Substitutions in an antibody Fv against ZNRF1

An arginine on a helix of the E3 ubiquitin-protein ligase ZNRF1, from Strongyloidea, marks this binding site. Lysines and an aspartate lie close by, and nonpolar residues from neighbouring loops and strands fill out the surface. The binder is an antibody Fv with a heavy chain (HC) and a light chain (LC). Every structure and binding effect here is computed, and none is an experimental measurement.

Target sequence: MENSHNWGAEDMTCPICHKTVPSDEADVHLVMCLTRPKITYNDDVLTEDKGECSICLEEMLTGAVIARLPCLCIYHKQCIDDWFKRKNCCPEHPGDD

Starting design: VH: EVQLQQSGPELVKPGASVKISCKASGYYIIESDMHWVKQSHGKSLEWVGYTLGATGDTGYNQKFKSKATLTLDNSSRTAYMELRSLTSEDSAVYYCVREEDVGPRTRIGYWGQGTTLTVSS VL: DIKMTQSPSSMYASLGERVTITCKASQGIYNKVSWFQQKPGKSPKTLIYRASNLMDGVPSRFSGSGSGQDYSLTISSLEYEDMGIYYCLQDMNGRFTFGAGTKLELK

The two are predicted to dock like this:
């Protein structure tokens, strides 16, 4: 079934989960997206280097405070905390439906 | 293409209020966040605050918390900054600035053309 | 607040020269730095975002680099149209602070 509403066929990218949605569905999607449970993570301190944090593009070195998400992605804790002030998705796994 | 069109110059008396607008085109204003920046004549820039596109939540530089009110009107695709109790120290050029997502990062990529505010007795 | 110390405050350079402008943050900022250019009477124009990413339409002679607290903007071969004032901007925690600017003038 067609879901368009004659808005001129533009898509928008959700600012919370990065999913692309038709503009005429945007308000409903945003409400649903904002009501999803907040993502939580486990803190850790690295005992070995783990490569690059995709948020900041700096290496995660031994001794760094990191966060490990349920999807097993890891980031500098500072970087993911800043991300979660505005987002509720893994930076590597945006747009999940 | 992304464009931020600000309202025109304002000449106002001390003690008045002014509301500066920033109309977005080329994207839906809720897709990203809007910042406001003050540039005093010949001076460095100062961050005033932001409005989050998704929620309308605001954050302020403490220096401006009693001076500025930031709002967003999704239906008109316009962000607003109201400045109150104006003094000559509020005379400056004010910019709206878009912060948008680019993958797992953000970009402070687009500036409005600026709105000149002159507060003169 | 995170302080951005930008240098030099001004400089003269000849056409074709390599120009480097630096900003040092008072703490690590995880590449959350942008560089923008402002010409007299004009609005700012972002050149580089997230330390090293070139905005669309910005000439490839511009590049950004750095990590941690230390960042730089380089113009590999100066052109006449590159005159103006350059600023760095950091955006940790959604809060902006700015370098004091570097005025670039033709020698």

Numbering is sequential along each chain. Binder residues carry HC or LC, and unprefixed residues belong to the target. At the start, HC D33 and HC E99 form salt bridges with that arginine, R86, while LC K32 pairs with D82 and LC Y30 lies against C56, H76, Q78 and C79. Each design is built from and compared with the best so far, called the reference.

1. HC E99→R/LC N31→Y. The predicted interaction between the target and this variant suffers. In the reference, HC E99 pairs with R86 and LC N31 hydrogen-bonds to the C56 backbone. The variant has no reliable placement, so its contacts are unknown. Arginine facing R86 may be repelled, and tyrosine may be too large to stand in for the asparagine.

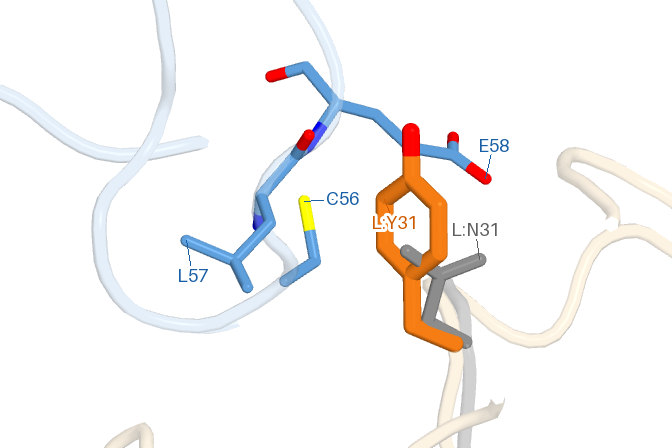
LC N31→Y laid onto the reference pose near target C56, L57 and E58, with the old side chain gray, the new one orange and target residues blue. In every panel, a dashed line is a polar contact in that particular model; the text follows the consensus of the predictions, so the two can differ.

2. Per the model, LC N53→T/LC G94→L probably boosts affinity for the target. LC position 53 makes no lasting contact in either form. In CDR-L3, the glycine only grazes D82 and R86, whereas leucine rests against K85 and R86, whose long aliphatic stems can accommodate a nonpolar neighbour. Some HC contacts with E10, H18 and P91 disappear. Neither substitution is tested alone, and both enter the reference.

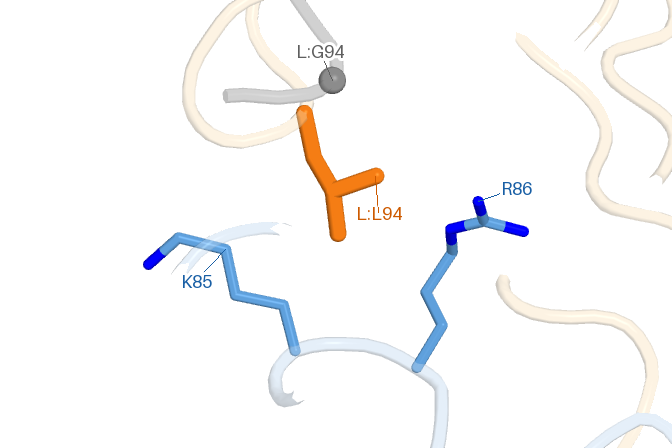
LC G94→L beside target K85 and R86.

3. If the reference is edited by HC E31→W/LC L94→E, it is expected to bind much less strongly. HC E31 lies against M12 and LC L94 against K85 and R86, but the variant cannot be placed with confidence. The indole may crowd the strand around M12. Glutamate might seem suited to K85 and R86, though acidic D82 is also near.

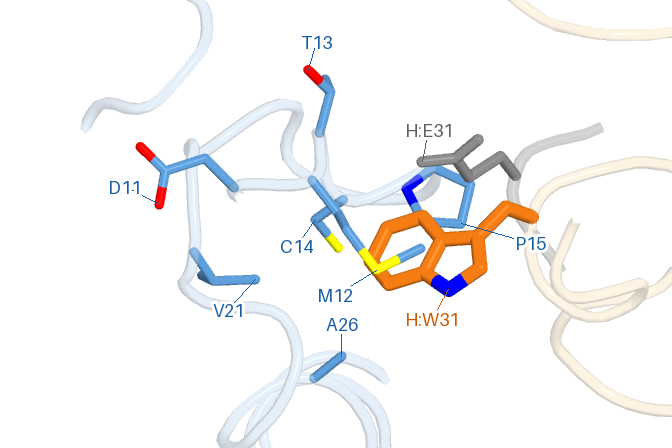
HC E31→W near target M12, T13 and P15.

4. With HC L52→E/LC Y30→K, modelled binding goes down sharply. HC L52 only brushes K85, while the LC Y30 ring covers C56, H76, Q78 and C79. No dependable pose emerges. Exchanging that broad ring for a flexible, charged chain is a plausible cause, although the added glutamate may share the blame.

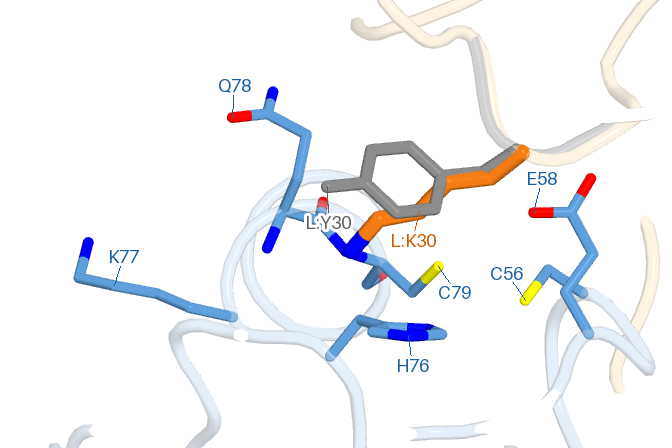
LC Y30→K laid onto the reference pose near target C56, H76, Q78 and C79.

5. HC T55→W/LC Y30→W. The computed interaction with the target suffers. In CDR-H2, tryptophan keeps the threonine's contact with L34, reaches I16, K38 and R86, and hydrogen-bonds to the R86 backbone. LC W30 keeps the tyrosine's partners. However, HC R105 loses I55 and LC N31 loses E58, which suggests that fitting the larger rings disturbs packing elsewhere.

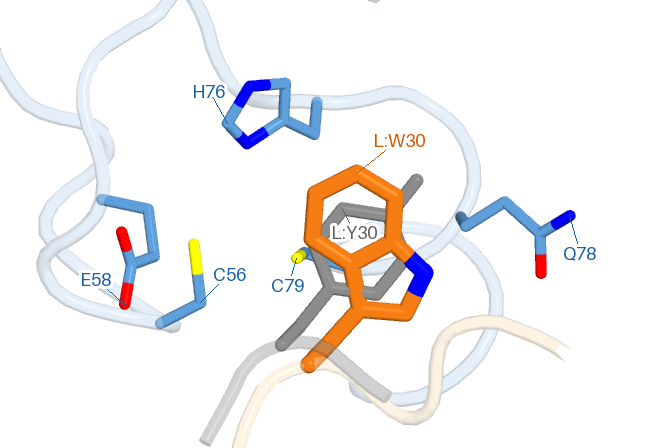
LC Y30→W beside target C56, H76, Q78 and C79.

6. According to the model, HC D101→Y/HC R105→W probably lowers affinity. In CDR-H3, tyrosine lies against W83, R86 and K87 but gives up the aspartate's salt bridges to R86 and K87. Tryptophan loses the arginine's hydrogen bond to the S54 backbone and only skims the surface. A new pairing of LC D91 with R86 apparently cannot make up for these losses.

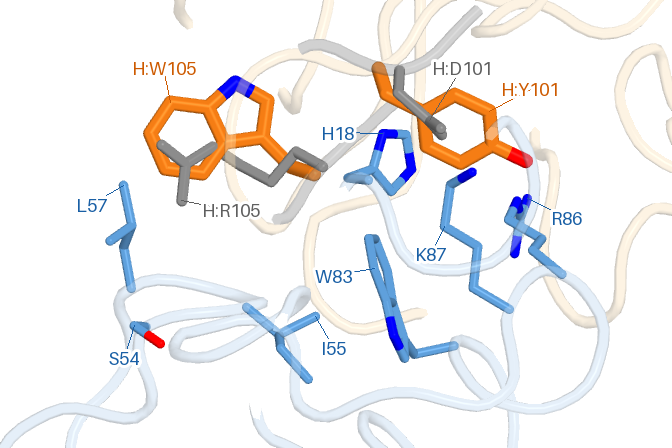
HC D101→Y/HC R105→W among target S54, I55, W83, R86 and K87.

7. Edited by HC A54→R/HC T55→P, the binder is predicted to hold the target far less strongly. In the reference, HC A54 nestles against P15, I16 and L30, and HC T55 meets L34. The variant's position is uncertain. This nonpolar patch probably suits a long, charged residue poorly, and proline may also distort CDR-H2.

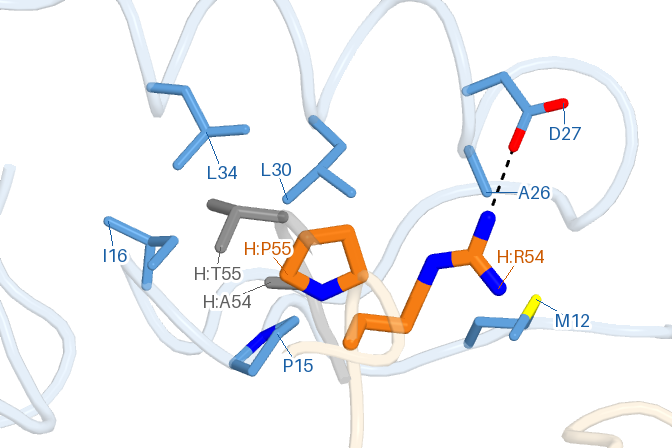
HC A54→R/HC T55→P near target P15, I16, L30 and L34.

8. With HC D101→E/LC R50→I, predicted binding goes up. The longer glutamate keeps the salt bridge to K87 and hydrogen-bonds to H18, though it no longer pairs with R86. LC position 50, in CDR-L2, has no stable contact before or after, while HC R105 gains a hydrogen bond to the I55 backbone. Either substitution could be responsible, and both are carried forward.

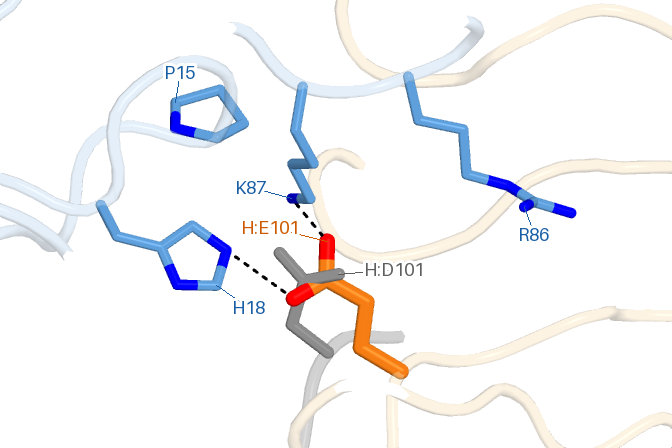
HC D101→E beside target H18, R86 and K87.

9. HC E101→D/LC L94→G. The modelled interaction is essentially unaffected. Aspartate still engages H18 and K87, glycine gives up the leucine's packing on K85 and R86, and CDR-H1 gains contacts with M12 and S23. Since both positions revert to their starting residues without clear cost, the earlier gains cannot simply be assigned to HC E101 and LC L94. The retained LC T53 and LC I50 may matter in ways the contacts do not explain. Design 8 remains the reference.

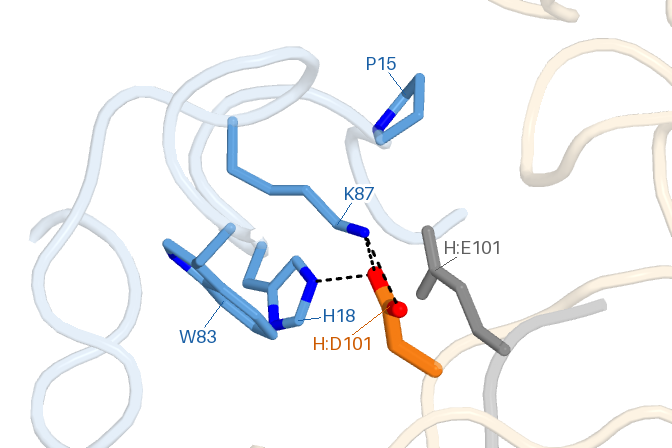
HC E101→D beside target H18, W83 and K87.

10. Per the model, HC Y28→R/LC K32→H probably weakens affinity for the target. HC position 28 touches M12 with either side chain. In CDR-L1, the lysine's salt bridge to D82 gives way to glancing contacts with I55, C79 and D82. Histidine is shorter and mostly neutral, so the lost charge pair is the likelier explanation.

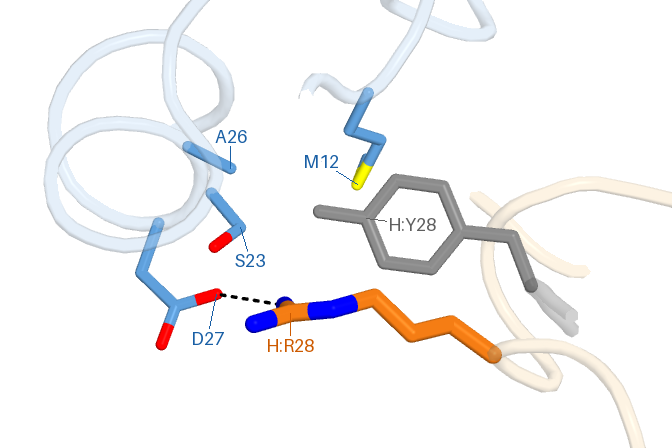
HC Y28→R near target M12, S23 and D27, with the old binder laid onto the new pose.

11. If the reference takes HC T55→I/LC N93→K, it is expected to bind much less strongly. HC T55 contacts L34, and the LC N93 backbone hydrogen-bonds to D82. The model finds no convincing arrangement for the variant. Lysine could be repelled by nearby K85, or isoleucine could fit less well than threonine, and this design cannot separate the two.

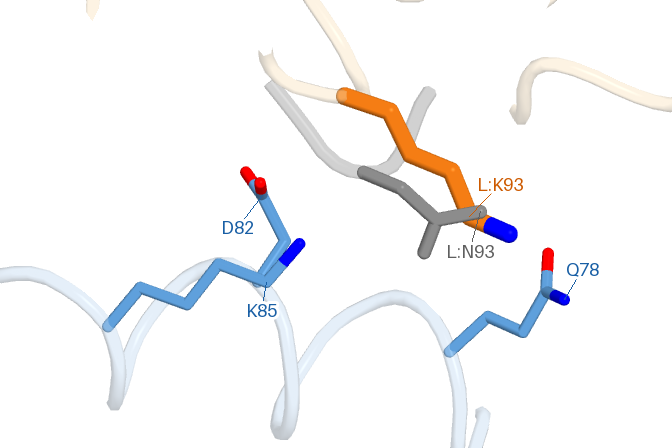
LC N93→K near target Q78, D82 and K85.

12. With HC Y28→N/HC E99→Q, computed binding goes up. Asparagine keeps the contact with M12. Glutamine loses the salt bridge to R86, but lies against that residue and hydrogen-bonds to it through its own backbone. HC I30 and HC E31 now meet M12, and HC E31 bonds to the T13 backbone, while HC R105 loses its bond to I55. The smaller residue may let CDR-H1 settle, and a neutral amide may suffice where HC D33 already supplies charge. Both substitutions join the reference.

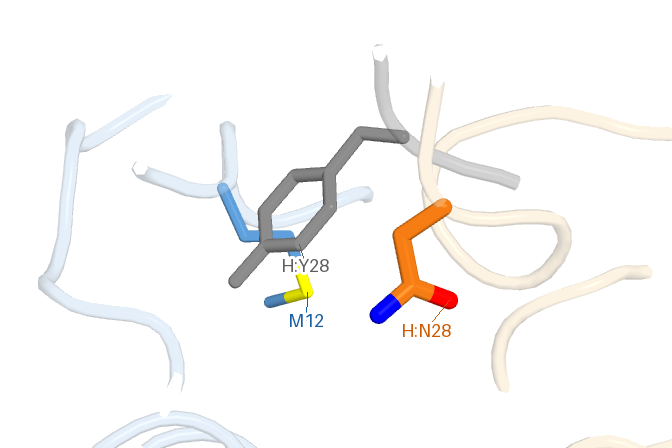
HC Y28→N beside target M12, with the old binder laid onto the new pose.

13. HC D33→E/LC Y30→T. The predicted interaction suffers badly. Glutamate preserves the salt bridge to R86, but threonine retains only C56 and C79, leaving H76 and Q78 uncovered. HC E31, HC T55 and HC Q99 also lose contacts with T13, L34 and R86, respectively. The missing ring is a likely cause, in line with design 4, though the longer acid may also displace the HC.

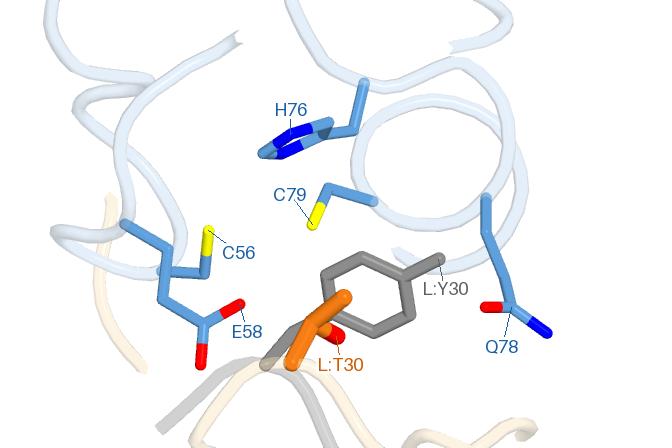
LC Y30→T beside target C56, H76, Q78 and C79.

14. The model indicates that LC N31→A/LC N93→R probably lowers affinity a great deal. Alanine loses the asparagine's hydrogen bond to the C56 backbone and most of its contact with E58. Arginine keeps the existing contacts with Q78, D82 and K85. Farther away, CDR-H1 loosens from M12 and T13. The local changes point toward LC position 31, but extra positive charge near K85 may contribute.

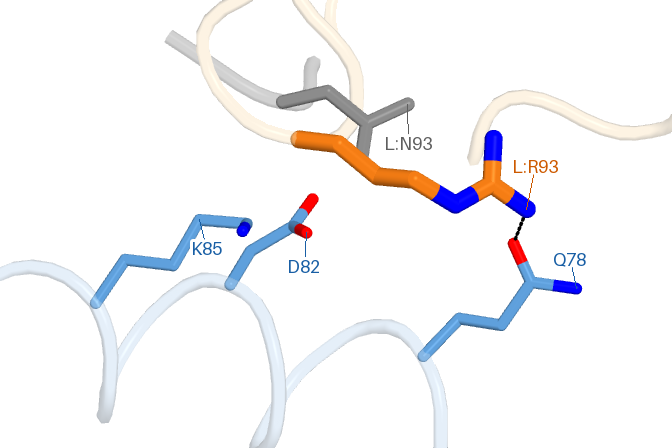
LC N93→R beside target Q78, D82 and K85.

15. Given LC K32→F/LC I50→L, the binder is expected to engage the target far less strongly. In the current reference, LC K32 pairs with D82 and LC I50 sits against C56 and L57. No trustworthy complex is obtained. Phenylalanine cannot form the salt bridge, echoing design 10, while the effect of leucine's different branching is unresolved.

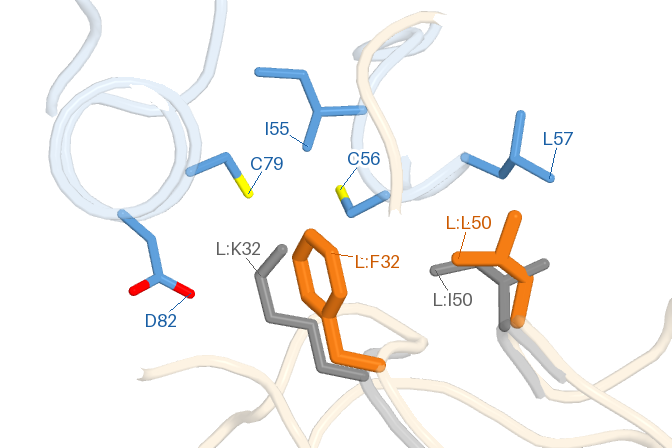
LC K32→F/LC I50→L laid onto the reference pose near target C56, L57 and D82.

16. With HC G103→R/LC L94→A, modelled binding falls steeply. HC G103 passes lightly by H18 and W83, and LC L94 leans on K85 and R86. The variant's binding mode is unclear. Because design 9 tolerates glycine at LC position 94, suspicion falls more on the arginine, which may crowd the site or restrict the bend of CDR-H3.

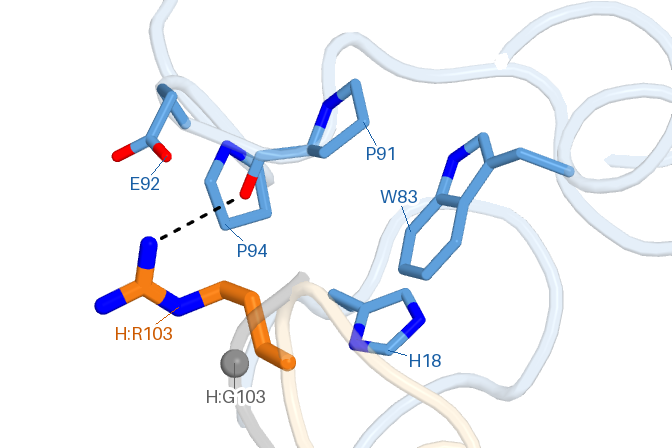
HC G103→R near target H18, W83 and P91.

17. HC I30→V/HC E100→P. The computed interaction suffers heavily. Valine keeps M12 and adds L30, while proline loses the glutamate's marginal contact with R86. The larger change is in the flanking residues, as HC Q99 stops packing against R86, and HC E101 against H18 and W83. Proline probably reshapes the CDR-H3 backbone that positions them.

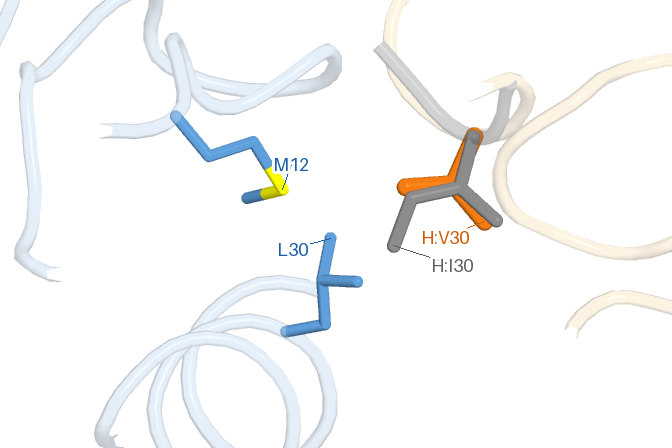
HC I30→V beside target M12 and L30.

18. Per the model, HC R105→L/LC L94→Y probably reduces affinity. Leucine preserves the packing against I55 and L57, but its side chain cannot hydrogen-bond to the S54 backbone. Tyrosine gains a hydrogen bond to R86 and leaves K85, and HC Q99 loses its packing on R86. As in design 6, nonpolar contact alone may be a poor replacement for the arginine.

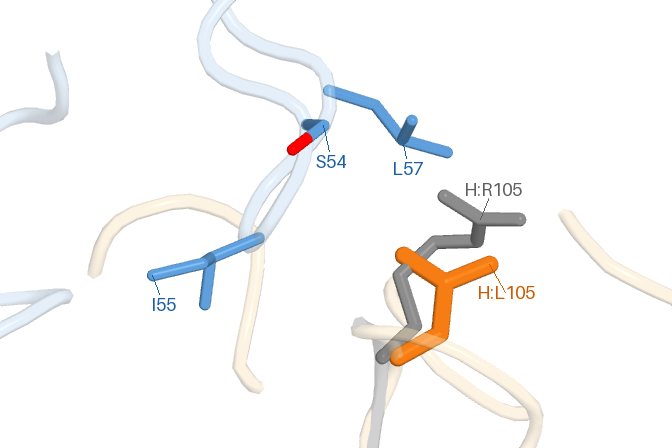
HC R105→L beside target S54, I55 and L57.

The best overall is design 12, which carries HC Y28→N/E99→Q/D101→E and LC R50→I/N53→T/G94→L. It is predicted to bind far better than the starting design, and its interface is modelled with confidence.

Final design: VH: EVQLQQSGPELVKPGASVKISCKASGYNIIESDMHWVKQSHGKSLEWVGYTLGATGDTGYNQKFKSKATLTLDNSSRTAYMELRSLTSEDSAVYYCVRQEEVGPRTRIGYWGQGTTLTVSS VL: DIKMTQSPSSMYASLGERVTITCKASQGIYNKVSWFQQKPGKSPKTLIYIASTLMDGVPSRFSGSGSGQDYSLTISSLEYEDMGIYYCLQDMNLRFTFGAGTKLELK

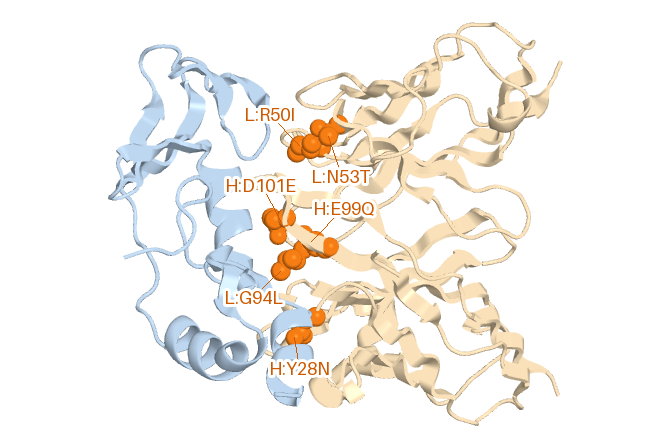
The final complex, with the target pale blue, the binder pale orange and side chains that differ from the start as orange spheres.

The predictions favor a binder that matches the charges around the target's R86. HC D33 and HC E101 supply acids for R86 and K87, neutral HC Q99 packs alongside, and LC K32 supplies a positive charge for D82. LC L94 fits against K85 and R86, though it appears dispensable in at least one setting.

Elsewhere, they favor tyrosine at LC position 30 over C56, H76, Q78 and C79, and side chains that hydrogen-bond to the target's backbone, as LC N31 does at C56 and HC R105 at S54. The nonpolar patches take modest side chains, with HC A54 and HC T55 at P15, I16 and L34, HC N28, HC I30 and HC E31 around M12, and LC I50 at C56 and L57.

Designs fare worse in the model when they add positive charge at HC positions 54, 99 or 103 or LC position 93, put proline into CDR-H2 or CDR-H3, or replace polar partners with bulky rings. Because every design changes two residues, these preferences for single positions remain inferences.